# Stepwise mutation of a nanobody against a BrnT family toxin

Target, a bacterial BrnT family toxin: MEIEWDEIKRFANLRKHGYDLAEAGMVFETPYLIDLDLRRDYGEDRWIVLGYLKGDLIVLVYTDRGEKARIISLRKATLKERRIYEKRITYRL

Starting nanobody (numbered sequentially, not by an antibody scheme): QVQLQESGGGLVQAGGSLRLSCAASGNIDSAVFVGWYRQAPGKERELVAGIGTFTPDDYADSVKGRFTISRDNAKNTVYLQMNSLKPEDTAVYYCAVGLLSGGRIGRYLAYWGQGTQVTVSS

Backbone model:
């Protein structure tokens, strides 16, 4: 998957959350949950991913730009989100 | 391929309640979106309520506090509990499911039910 980001948002996300948007592709390399954000009736689809980045469970938000995924934010998952992840990640044979 | 069948619509007086059901023929447990839409005559189809795998339920402002979406994964069924119904809720209600398509994240196929009519009389 090809990714892109806004450099200003990249540095803001590092300062606020401690995660680098440029590393977002790693989230898709291990088991994850993914939902489509339903609030946008007239705009771009937003995708929300709950998965691991370097051993931390995180929430990734991105939009689909056809050829590339535009990374919007990365933050640490809450305890509630972690409980949901553990419950819904099913063992596959 | 998933087939969706809605049920539970009908005629109800204002202030009344209805519960819609959407039975899916295929597994929707991994769906990236499951929800209810509605379309009144001469209007565009609008999202009423949506439920994901981990994100909070989402509701149209016009139905918040009155409608509740839920899913029963064991029964492969989605529900919409509609309370305090108003005449403006009159519409055909559609169940919809989005499944990831192909090997590319961010692409999905939407599957739609045939719709169930809800009519709220004053």
């Amino acid at each position: 998957m090809e990714i892109e980001w806004d450099e200003i948002k990249r540095f803001a996300n590092l300062r606020k959350h401690g995660y680098d948007l440029a590393e977002a592709g790693m989230v898709f390399e291990t088991p994850y949950l993914i939902d489509l954000d339903l609030r946008r009736d007239y705009g771009e689809d937003r995708w929300i991913v709950l998965g691991y980045l370097k051993g931390d469970l995180i929430v990734l938000v991105y939009t689909d730009r056809g050829e590339k995924a535009r990374i919007i934010s990365l933050r640490k998952a809450t305890l509630k989100e972690r409980r949901i992840y553990e419950k819904r990640i099913t063992y596959r044979l | 391929q998933v087939q969706l069948q809605e049920s539970g619509g009908g005629l109800v007086q204002a202030g009344g309640s209805l519960r819609l059901s959407c039975a899916a023929s295929g597994n929707i447990d991994s769906a990236v979106f499951v929800g209810w839409y509605r379309q009144a005559p001469g209007k565009e189809r609008e999202l009423v309520a949506g439920i994901g795998t981990f994100t909070p339920d989402d509701y149209a402002d016009s139905v918040k506090g009155r409608f509740t979406i839920s899913r029963d994964n064991a029964k492969n069924t989605v529900y919409l509990q509609m309370n305090s119904l108003k005449p403006e809720d009159t519409a055909v209600y559609y169940c919809a499911v989005g499944l990831l398509s192909g090997g590319r994240i961010g692409r999905y196929l939407a599957y739609w039910g045939q719709g169930t009519q809800v009519t709220v009389s004053s």

All structures and binding outcomes below were computed predictions, and none was confirmed by experiment.

## Step 1: F33A

F33A removed a CDR1 ring that rested against target L36 and L38. Predicted binding improved, and the variant became the current lead. The alanine still reached both leucines, and binder R71 no longer lay near the like-charged target R88. The ring may have been bulkier than this site needed.

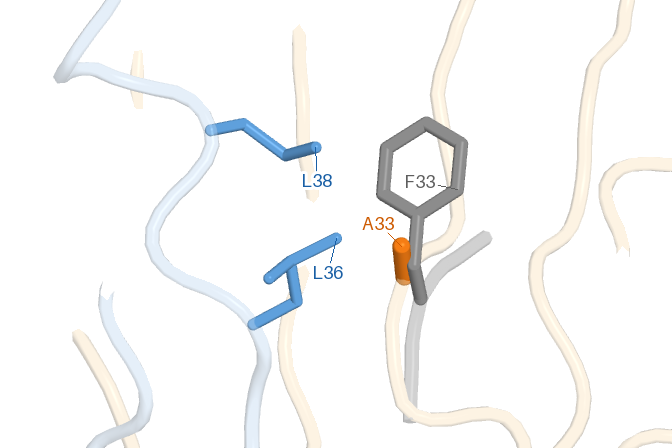
F33A beside target L36 and L38, with the old side chain in gray, the new one in orange and target residues in blue. Here and below, any dashes link polar atoms that lie close in one sampled model; the discussion ignores those that don't recur across predictions.

## Step 2: V32A/G52Y/G102R

Binder V32 touched target L36 and W47 and shared a backbone-to-backbone hydrogen bond with L36. Binder G52 grazed target D35, while G102 had no stable contact. Set against the current lead, V32A/G52Y/G102R was inferior in predicted binding and was dropped. The pose shifted, and although the tyrosine met target D35 and L38, the backbone bond to L36 disappeared, possibly outweighing that gain.

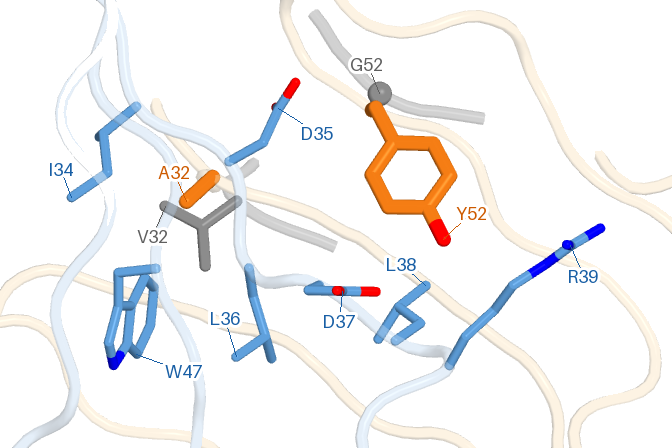
V32A and G52Y with target I34 through R39 and W47.

## Step 3: S30D/T55I/G106V

Binder T55 hydrogen-bonded to target D35 through both backbone and side chain, and touched I48. Binder S30 grazed target R92, and G106 skimmed target W47, Y62 and D64. With S30D/T55I/G106V applied, binding was expected to weaken greatly. No reliable pose emerged. Losing the threonine hydroxyl was a plausible cause, but it was not isolated.

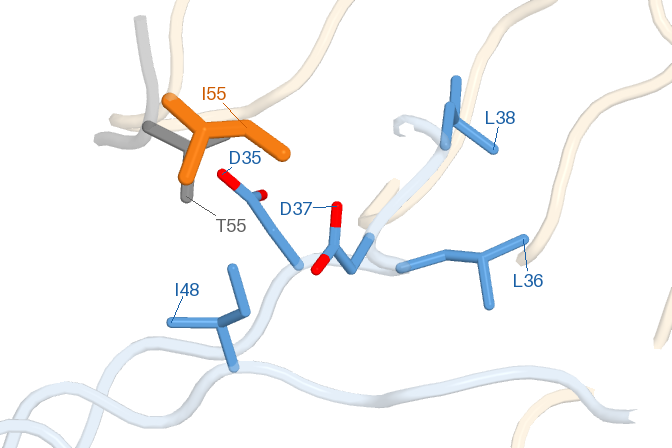
T55I with target D35 through L38 and I48.

## Step 4: G52Y/G98I/G102R

G52Y/G98I/G102R replaced three binder glycines, of which only G52 brushed the target, at D35. The variant was predicted to bind far more tightly and became the current lead. The tyrosine lay against target D35 and L38 and hydrogen-bonded to the L38 backbone, the isoleucine met target L36, and the arginine found no steady partner. Binder Y108 also gained a hydrogen bond to target D45. Since step 2 shared G52Y/G102R, the difference lay in adding I98, retaining V32, or both.

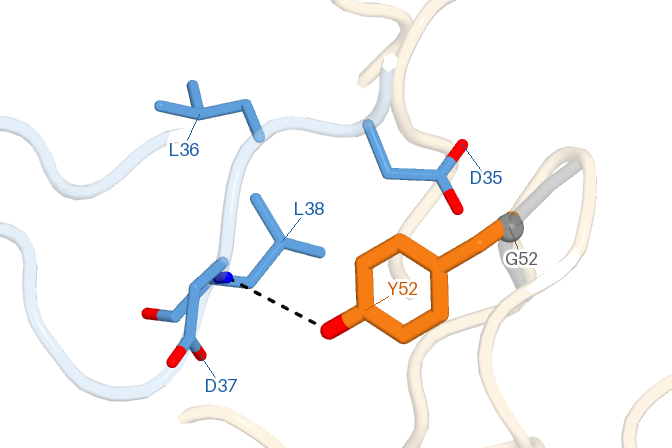
G52Y with target D35, L36, D37 and L38.

## Step 5: Y52F/F54L/G106E

Binder F54 sat among target L33, I34, D35, I48, V49 and L50, while Y52 engaged target D35 and L38 and G106 made only glancing contact. Predicted binding after Y52F/F54L/G106E fell sharply. In a different pose, binder F52 left its site, L54 covered less of the hydrophobic patch, and E106 had no partner. Poorer CDR2 packing probably contributed.

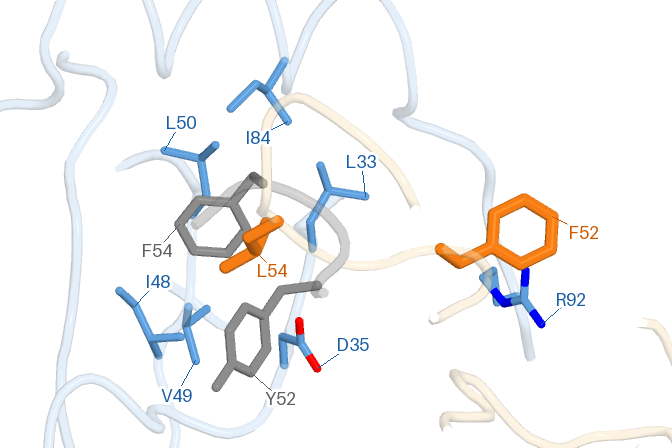
F54L and Y52F with target L33, D35, I48, V49, L50, I84 and R92.

## Step 6: R107T

Binder R107, in CDR3, only brushed target W47. The R107T variant was indistinguishable from the current lead in predicted binding and was not adopted. The threonine made no stable contact, and binder I105 lost target F28 and Y32, suggesting that neither the arginine nor those contacts mattered much.

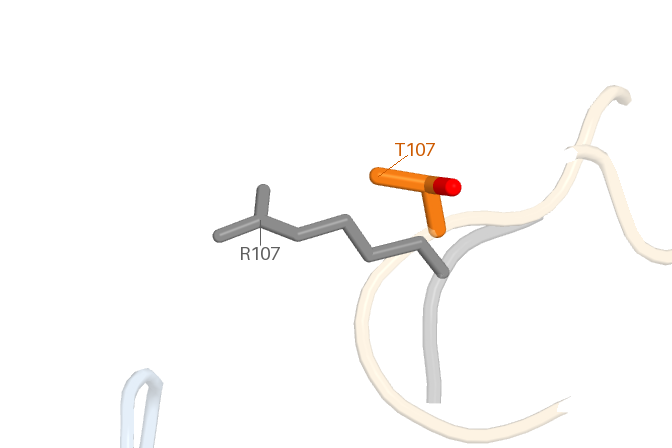
R107T, with no target residue near enough to be drawn.

## Step 7: F54W/T55A/G106F

Binder F54 occupied the hydrophobic patch, T55 bonded to target D35, and G106 skimmed target W47, Y62 and D64. With F54W/T55A/G106F, binding was expected to weaken, so the current lead stood. The tryptophan added hydrogen bonds and reached target V59 and E81, and the new phenylalanine met target Y62 and D64. The alanine, however, kept only the backbone bond to D35. The missing hydroxyl or the added bulk may have offset the wider contact.

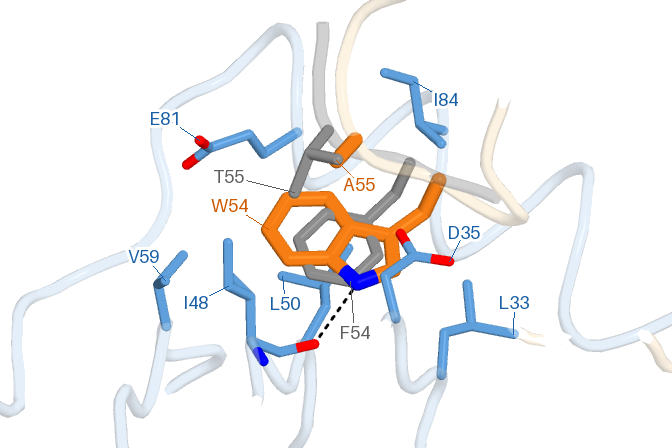
F54W and T55A with target L33, D35, I48, L50, V59, E81 and I84.

## Step 8: F54Y/Y59F/I98V

F54Y/Y59F/I98V altered binder F54 in the hydrophobic patch, Y59, whose backbone bonded to target R39, and I98, which touched target L36. The variant was predicted to bind far more loosely and could not be placed with confidence. Burying a hydroxyl at position 54 might have been costly, but no contacts were available to support this.

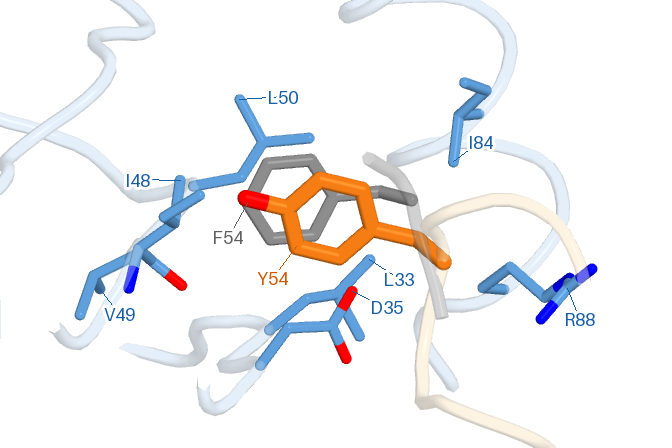
F54Y with target L33, D35, I48, V49, L50, I84 and R88.

## Step 9: V32K/T55L/G106D

Binder V32 touched target I34, D35 and W47 and paired with the L36 backbone. Binder T55 bonded to target D35, and G106 lay near target D64. Predicted binding after V32K/T55L/G106D was greatly reduced. The lysine lost the backbone pairing, the leucine added packing but lacked the side-chain bond to D35, and the aspartate placed a like charge beside D64. Any of these could have contributed.

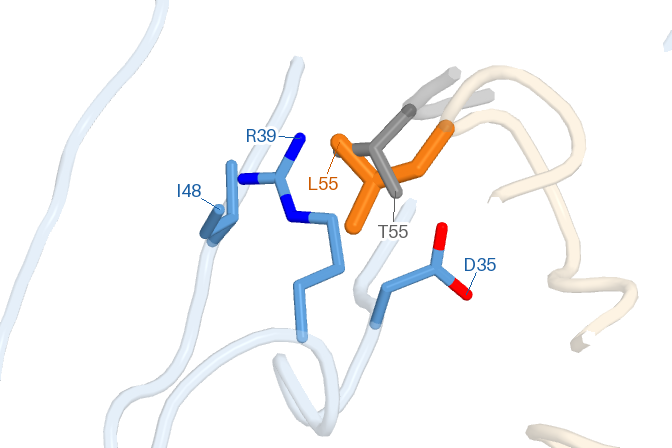
T55L with target D35, R39 and I48.

## Step 10: I105V/R107V/Y108M

In CDR3, I105 touched target F28, Y32 and Y62, R107 grazed target W47, and Y108 contacted target L36, D45 and W47, hydrogen-bonding to D45. Against the current lead, I105V/R107V/Y108M was inferior in modelled binding. Binder V105 kept its partners and added target M1, V107 had none, and M108 retained only W47. Losing the polar link to D45 was a likely cause.

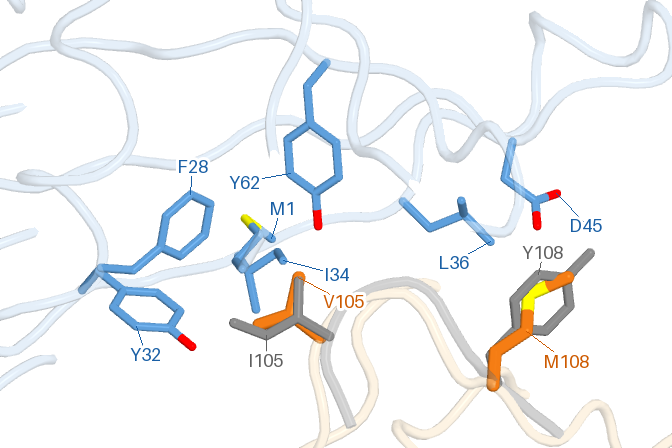
I105V and Y108M with target M1, F28, Y32, I34, L36, D45 and Y62.

## Step 11: Y52S

Y52S removed the CDR2 ring that lay against target D35 and L38. Binding was expected to weaken greatly, and no dependable pose was obtained. This single mutation showed that the modelled complex relied on the tyrosine, probably because a small side chain could not cover the same surface.

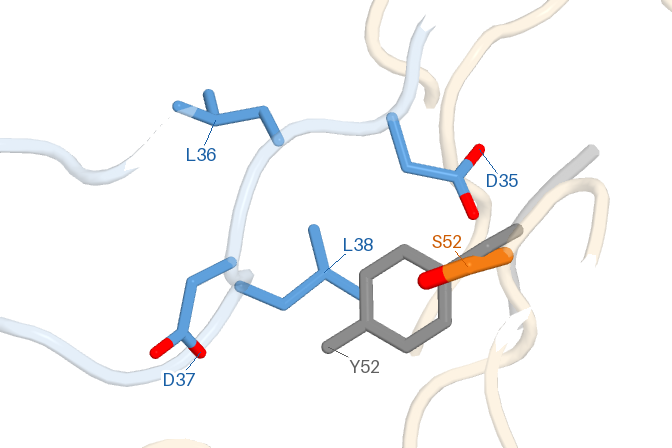
Y52S with target D35, L36, D37 and L38.

## Step 12: V32I

V32I added one carbon to the binder residue that touched target I34, D35 and W47 and paired with the L36 backbone. The variant was predicted to bind far more loosely. Only the W47 contact survived. The site appeared tightly confined, so that even a slightly larger side chain held the two backbones apart.

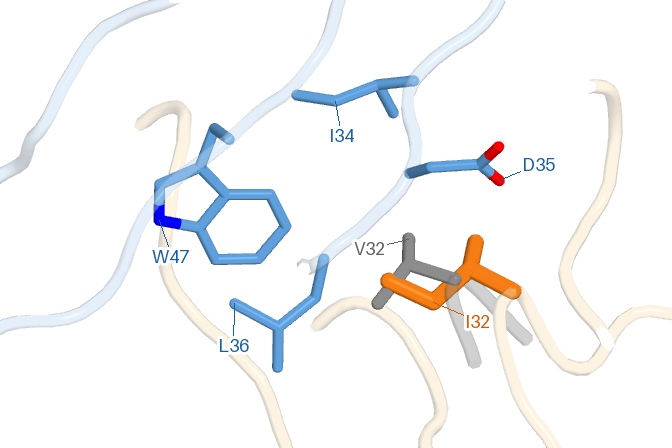
V32I with target I34, D35, L36 and W47.

## Step 13: V32I/T53Q/Y108K

Binder V32 paired with target L36, T53 bonded to target D35 and touched R88, and Y108 bonded to target D45. Computed binding after V32I/T53Q/Y108K dropped steeply. The glutamine formed new hydrogen bonds with target I34, R88 and R92, and the lysine made a salt bridge with D45, but the L36 pairing was again absent. Given step 12, V32I may have been enough to explain the drop.

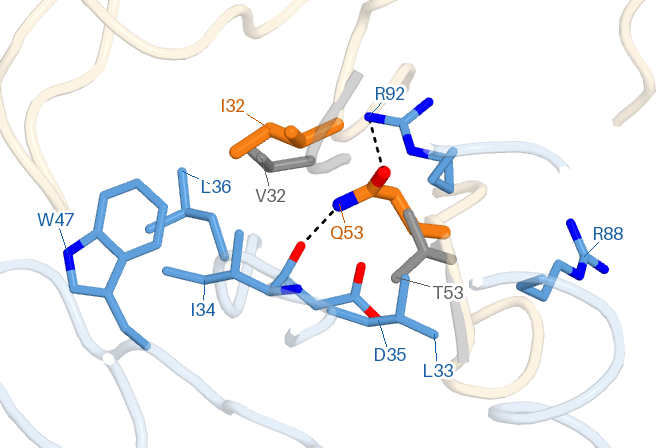
T53Q and V32I with target L33 through L36, W47, R88 and R92.

## Step 14: V34Y/Y52E/L100V

Binder V34 grazed target L38, Y52 covered target D35 and L38, and L100 touched target W47. Compared with the current lead, V34Y/Y52E/L100V was far inferior in predicted binding. Contacts at binder positions 34 and 100 were unchanged, but the glutamate brought negative charge next to D35, and binder V32 lost its backbone pairing. Charge repulsion was a plausible contributor.

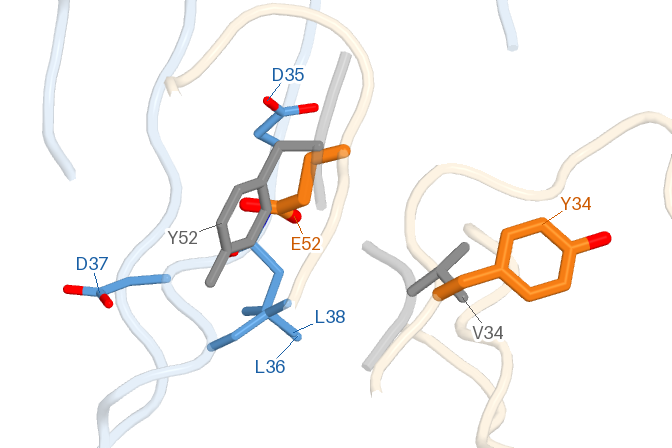
Y52E and V34Y with target D35 through L38.

## Step 15: V32H/V34F/Y59T

Binder V32 paired with target L36, V34 brushed target L38, and the Y59 backbone bonded to target R39. With V32H/V34F/Y59T applied, binding was expected to weaken severely. The phenylalanine still only brushed L38, the threonine lost R39, and the histidine made glancing contacts without the backbone pairing. This was consistent with limited room at binder position 32.

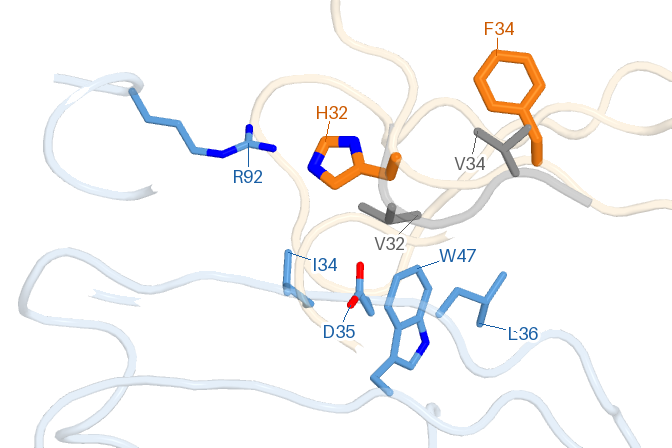
V32H and V34F with target I34, D35, L36, W47 and R92.

## Step 16: Y52F/D58G/Y108K

Y52F/D58G/Y108K changed binder Y52, which bonded to the target L38 backbone, D58, which formed a salt bridge with target R39, and Y108, which bonded to target D45. Much looser binding was predicted. The phenylalanine kept its packing without the hydrogen bond, the glycine lost contact, and the lysine formed a salt bridge with D45. Binder V32 also lost its backbone pairing, suggesting that the disturbance spread to CDR1.

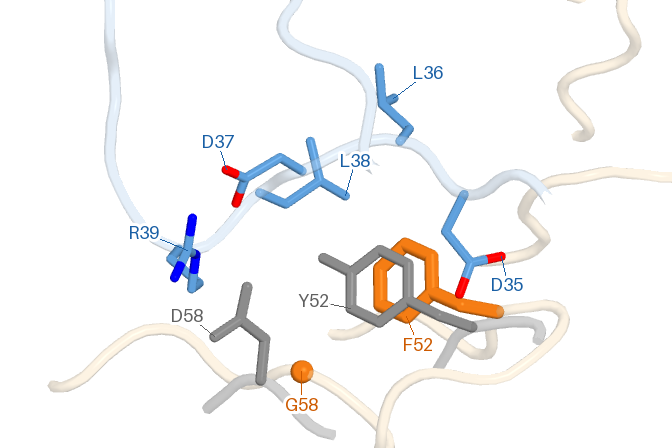
Y52F and D58G with target D35 through R39.

## Step 17: V32I/T53R/G106P

Binder V32 paired with target L36, T53 bonded to target D35, and G106 made only marginal contact. Predicted binding after V32I/T53R/G106P was much reduced. The proline gained target M1, I34 and W47, but the arginine lacked the side-chain bond to D35, and the isoleucine touched only W47. The added packing apparently could not compensate for these losses.

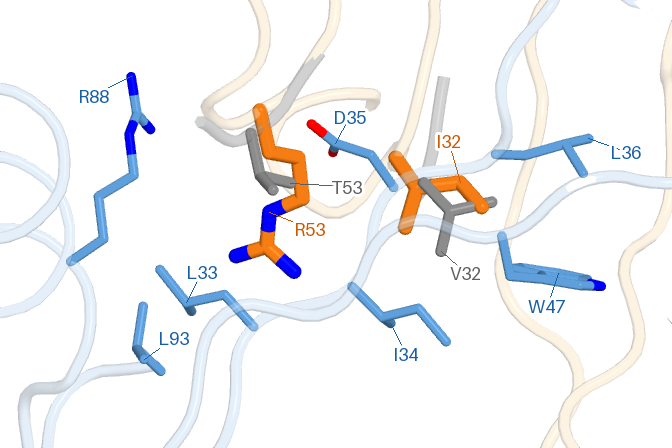
T53R and V32I with target L33 through L36, W47, R88 and L93.

## Step 18: G35V

Binder G35, in CDR1, lay just within reach of target L38. Set against the current lead, G35V was far inferior in modelled binding. The valine made fuller contact with L38, but binder V32 lost target I34, D35 and the L36 backbone bond. The new side chain probably acted as a wedge between the proteins.

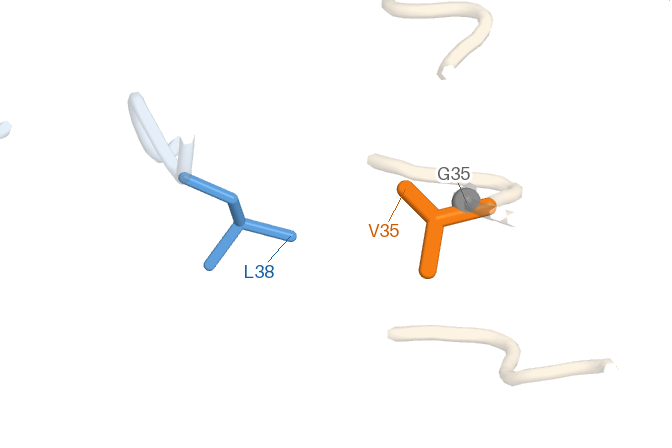
G35V with target L38.

## Step 19: V32A/L100Y/Y108K

Binder V32 paired with target L36, L100 touched target W47, and Y108 contacted target L36, D45 and W47. With V32A/L100Y/Y108K, binding was expected to strengthen, and the variant became the current lead. Unlike in step 2, the alanine preserved the backbone pairing. The tyrosine met target I34 and W47 and hydrogen-bonded to Y62, while the lysine lay against W47 and formed a salt bridge with D45. Binder D29 regained a salt bridge with target R88, and R102 reached target Y32. Together these gains probably outweighed losses that included the hydrogen bond from binder Y52 to target L38, though no single mutation could be credited.

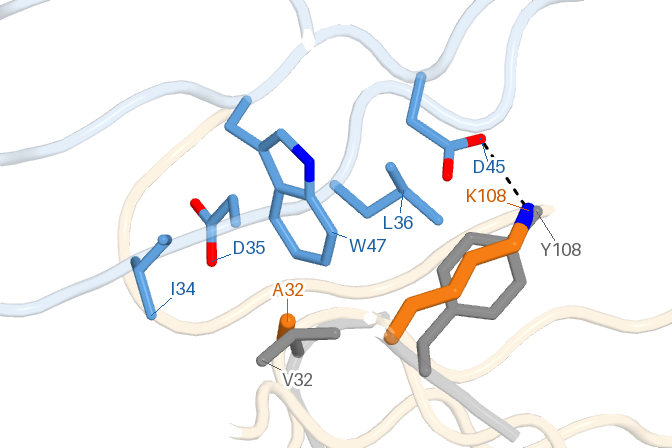
V32A and Y108K with target I34, D35, L36, D45 and W47.

## Final design and interface preferences

The best design came from step 19 and was predicted to bind far better than the starting nanobody. It carried V32A/F33A/G52Y/G98I/L100Y/G102R/Y108K, accumulated in steps 1, 4 and 19.

Final sequence: QVQLQESGGGLVQAGGSLRLSCAASGNIDSAAAVGWYRQAPGKERELVAGIYTFTPDDYADSVKGRFTISRDNAKNTVYLQMNSLKPEDTAVYYCAVILYSRGRIGRKLAYWGQGTQVTVSS

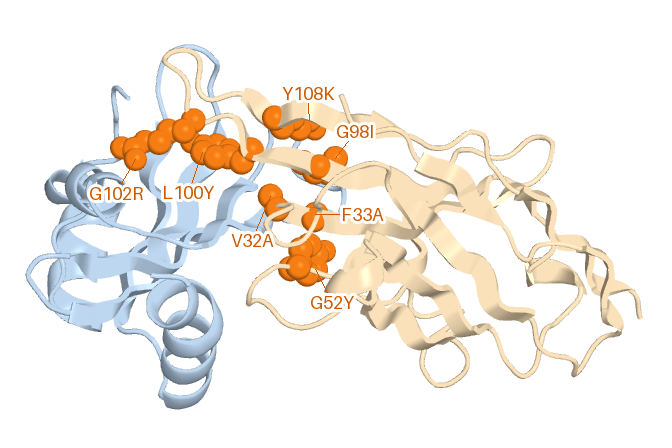
The final complex, with the target in pale blue, the binder in pale orange and side chains that differ from the start as orange spheres.

The predictions favored a close fit along target L33 to L38. In CDR1, this meant small residues: alanine or valine at 32, alanine at 33 and glycine at 35. Every variant seen to lose the backbone bond between binder position 32 and target L36 fared worse. In CDR2, the favored arrangement had tyrosine at 52 over target D35 and L38, threonines at 53 and 55 hydrogen-bonding to D35, phenylalanine at 54 in the hydrophobic patch, and aspartate at 58 beside target R39. Of these CDR2 positions, only 52 was tested alone.

In CDR3, the predictions favored, in combination, isoleucine at 98 against target L36, tyrosine at 100 against target I34 and W47, and tyrosine or lysine at 108 as a partner for target D45. They argued against added bulk at binder positions 32 and 35 and against serine at 52. Less directly, they disfavored acidic residues near target D35 or D64, loss of the threonine hydroxyls, and extra contacts gained at the expense of the central backbone pairing.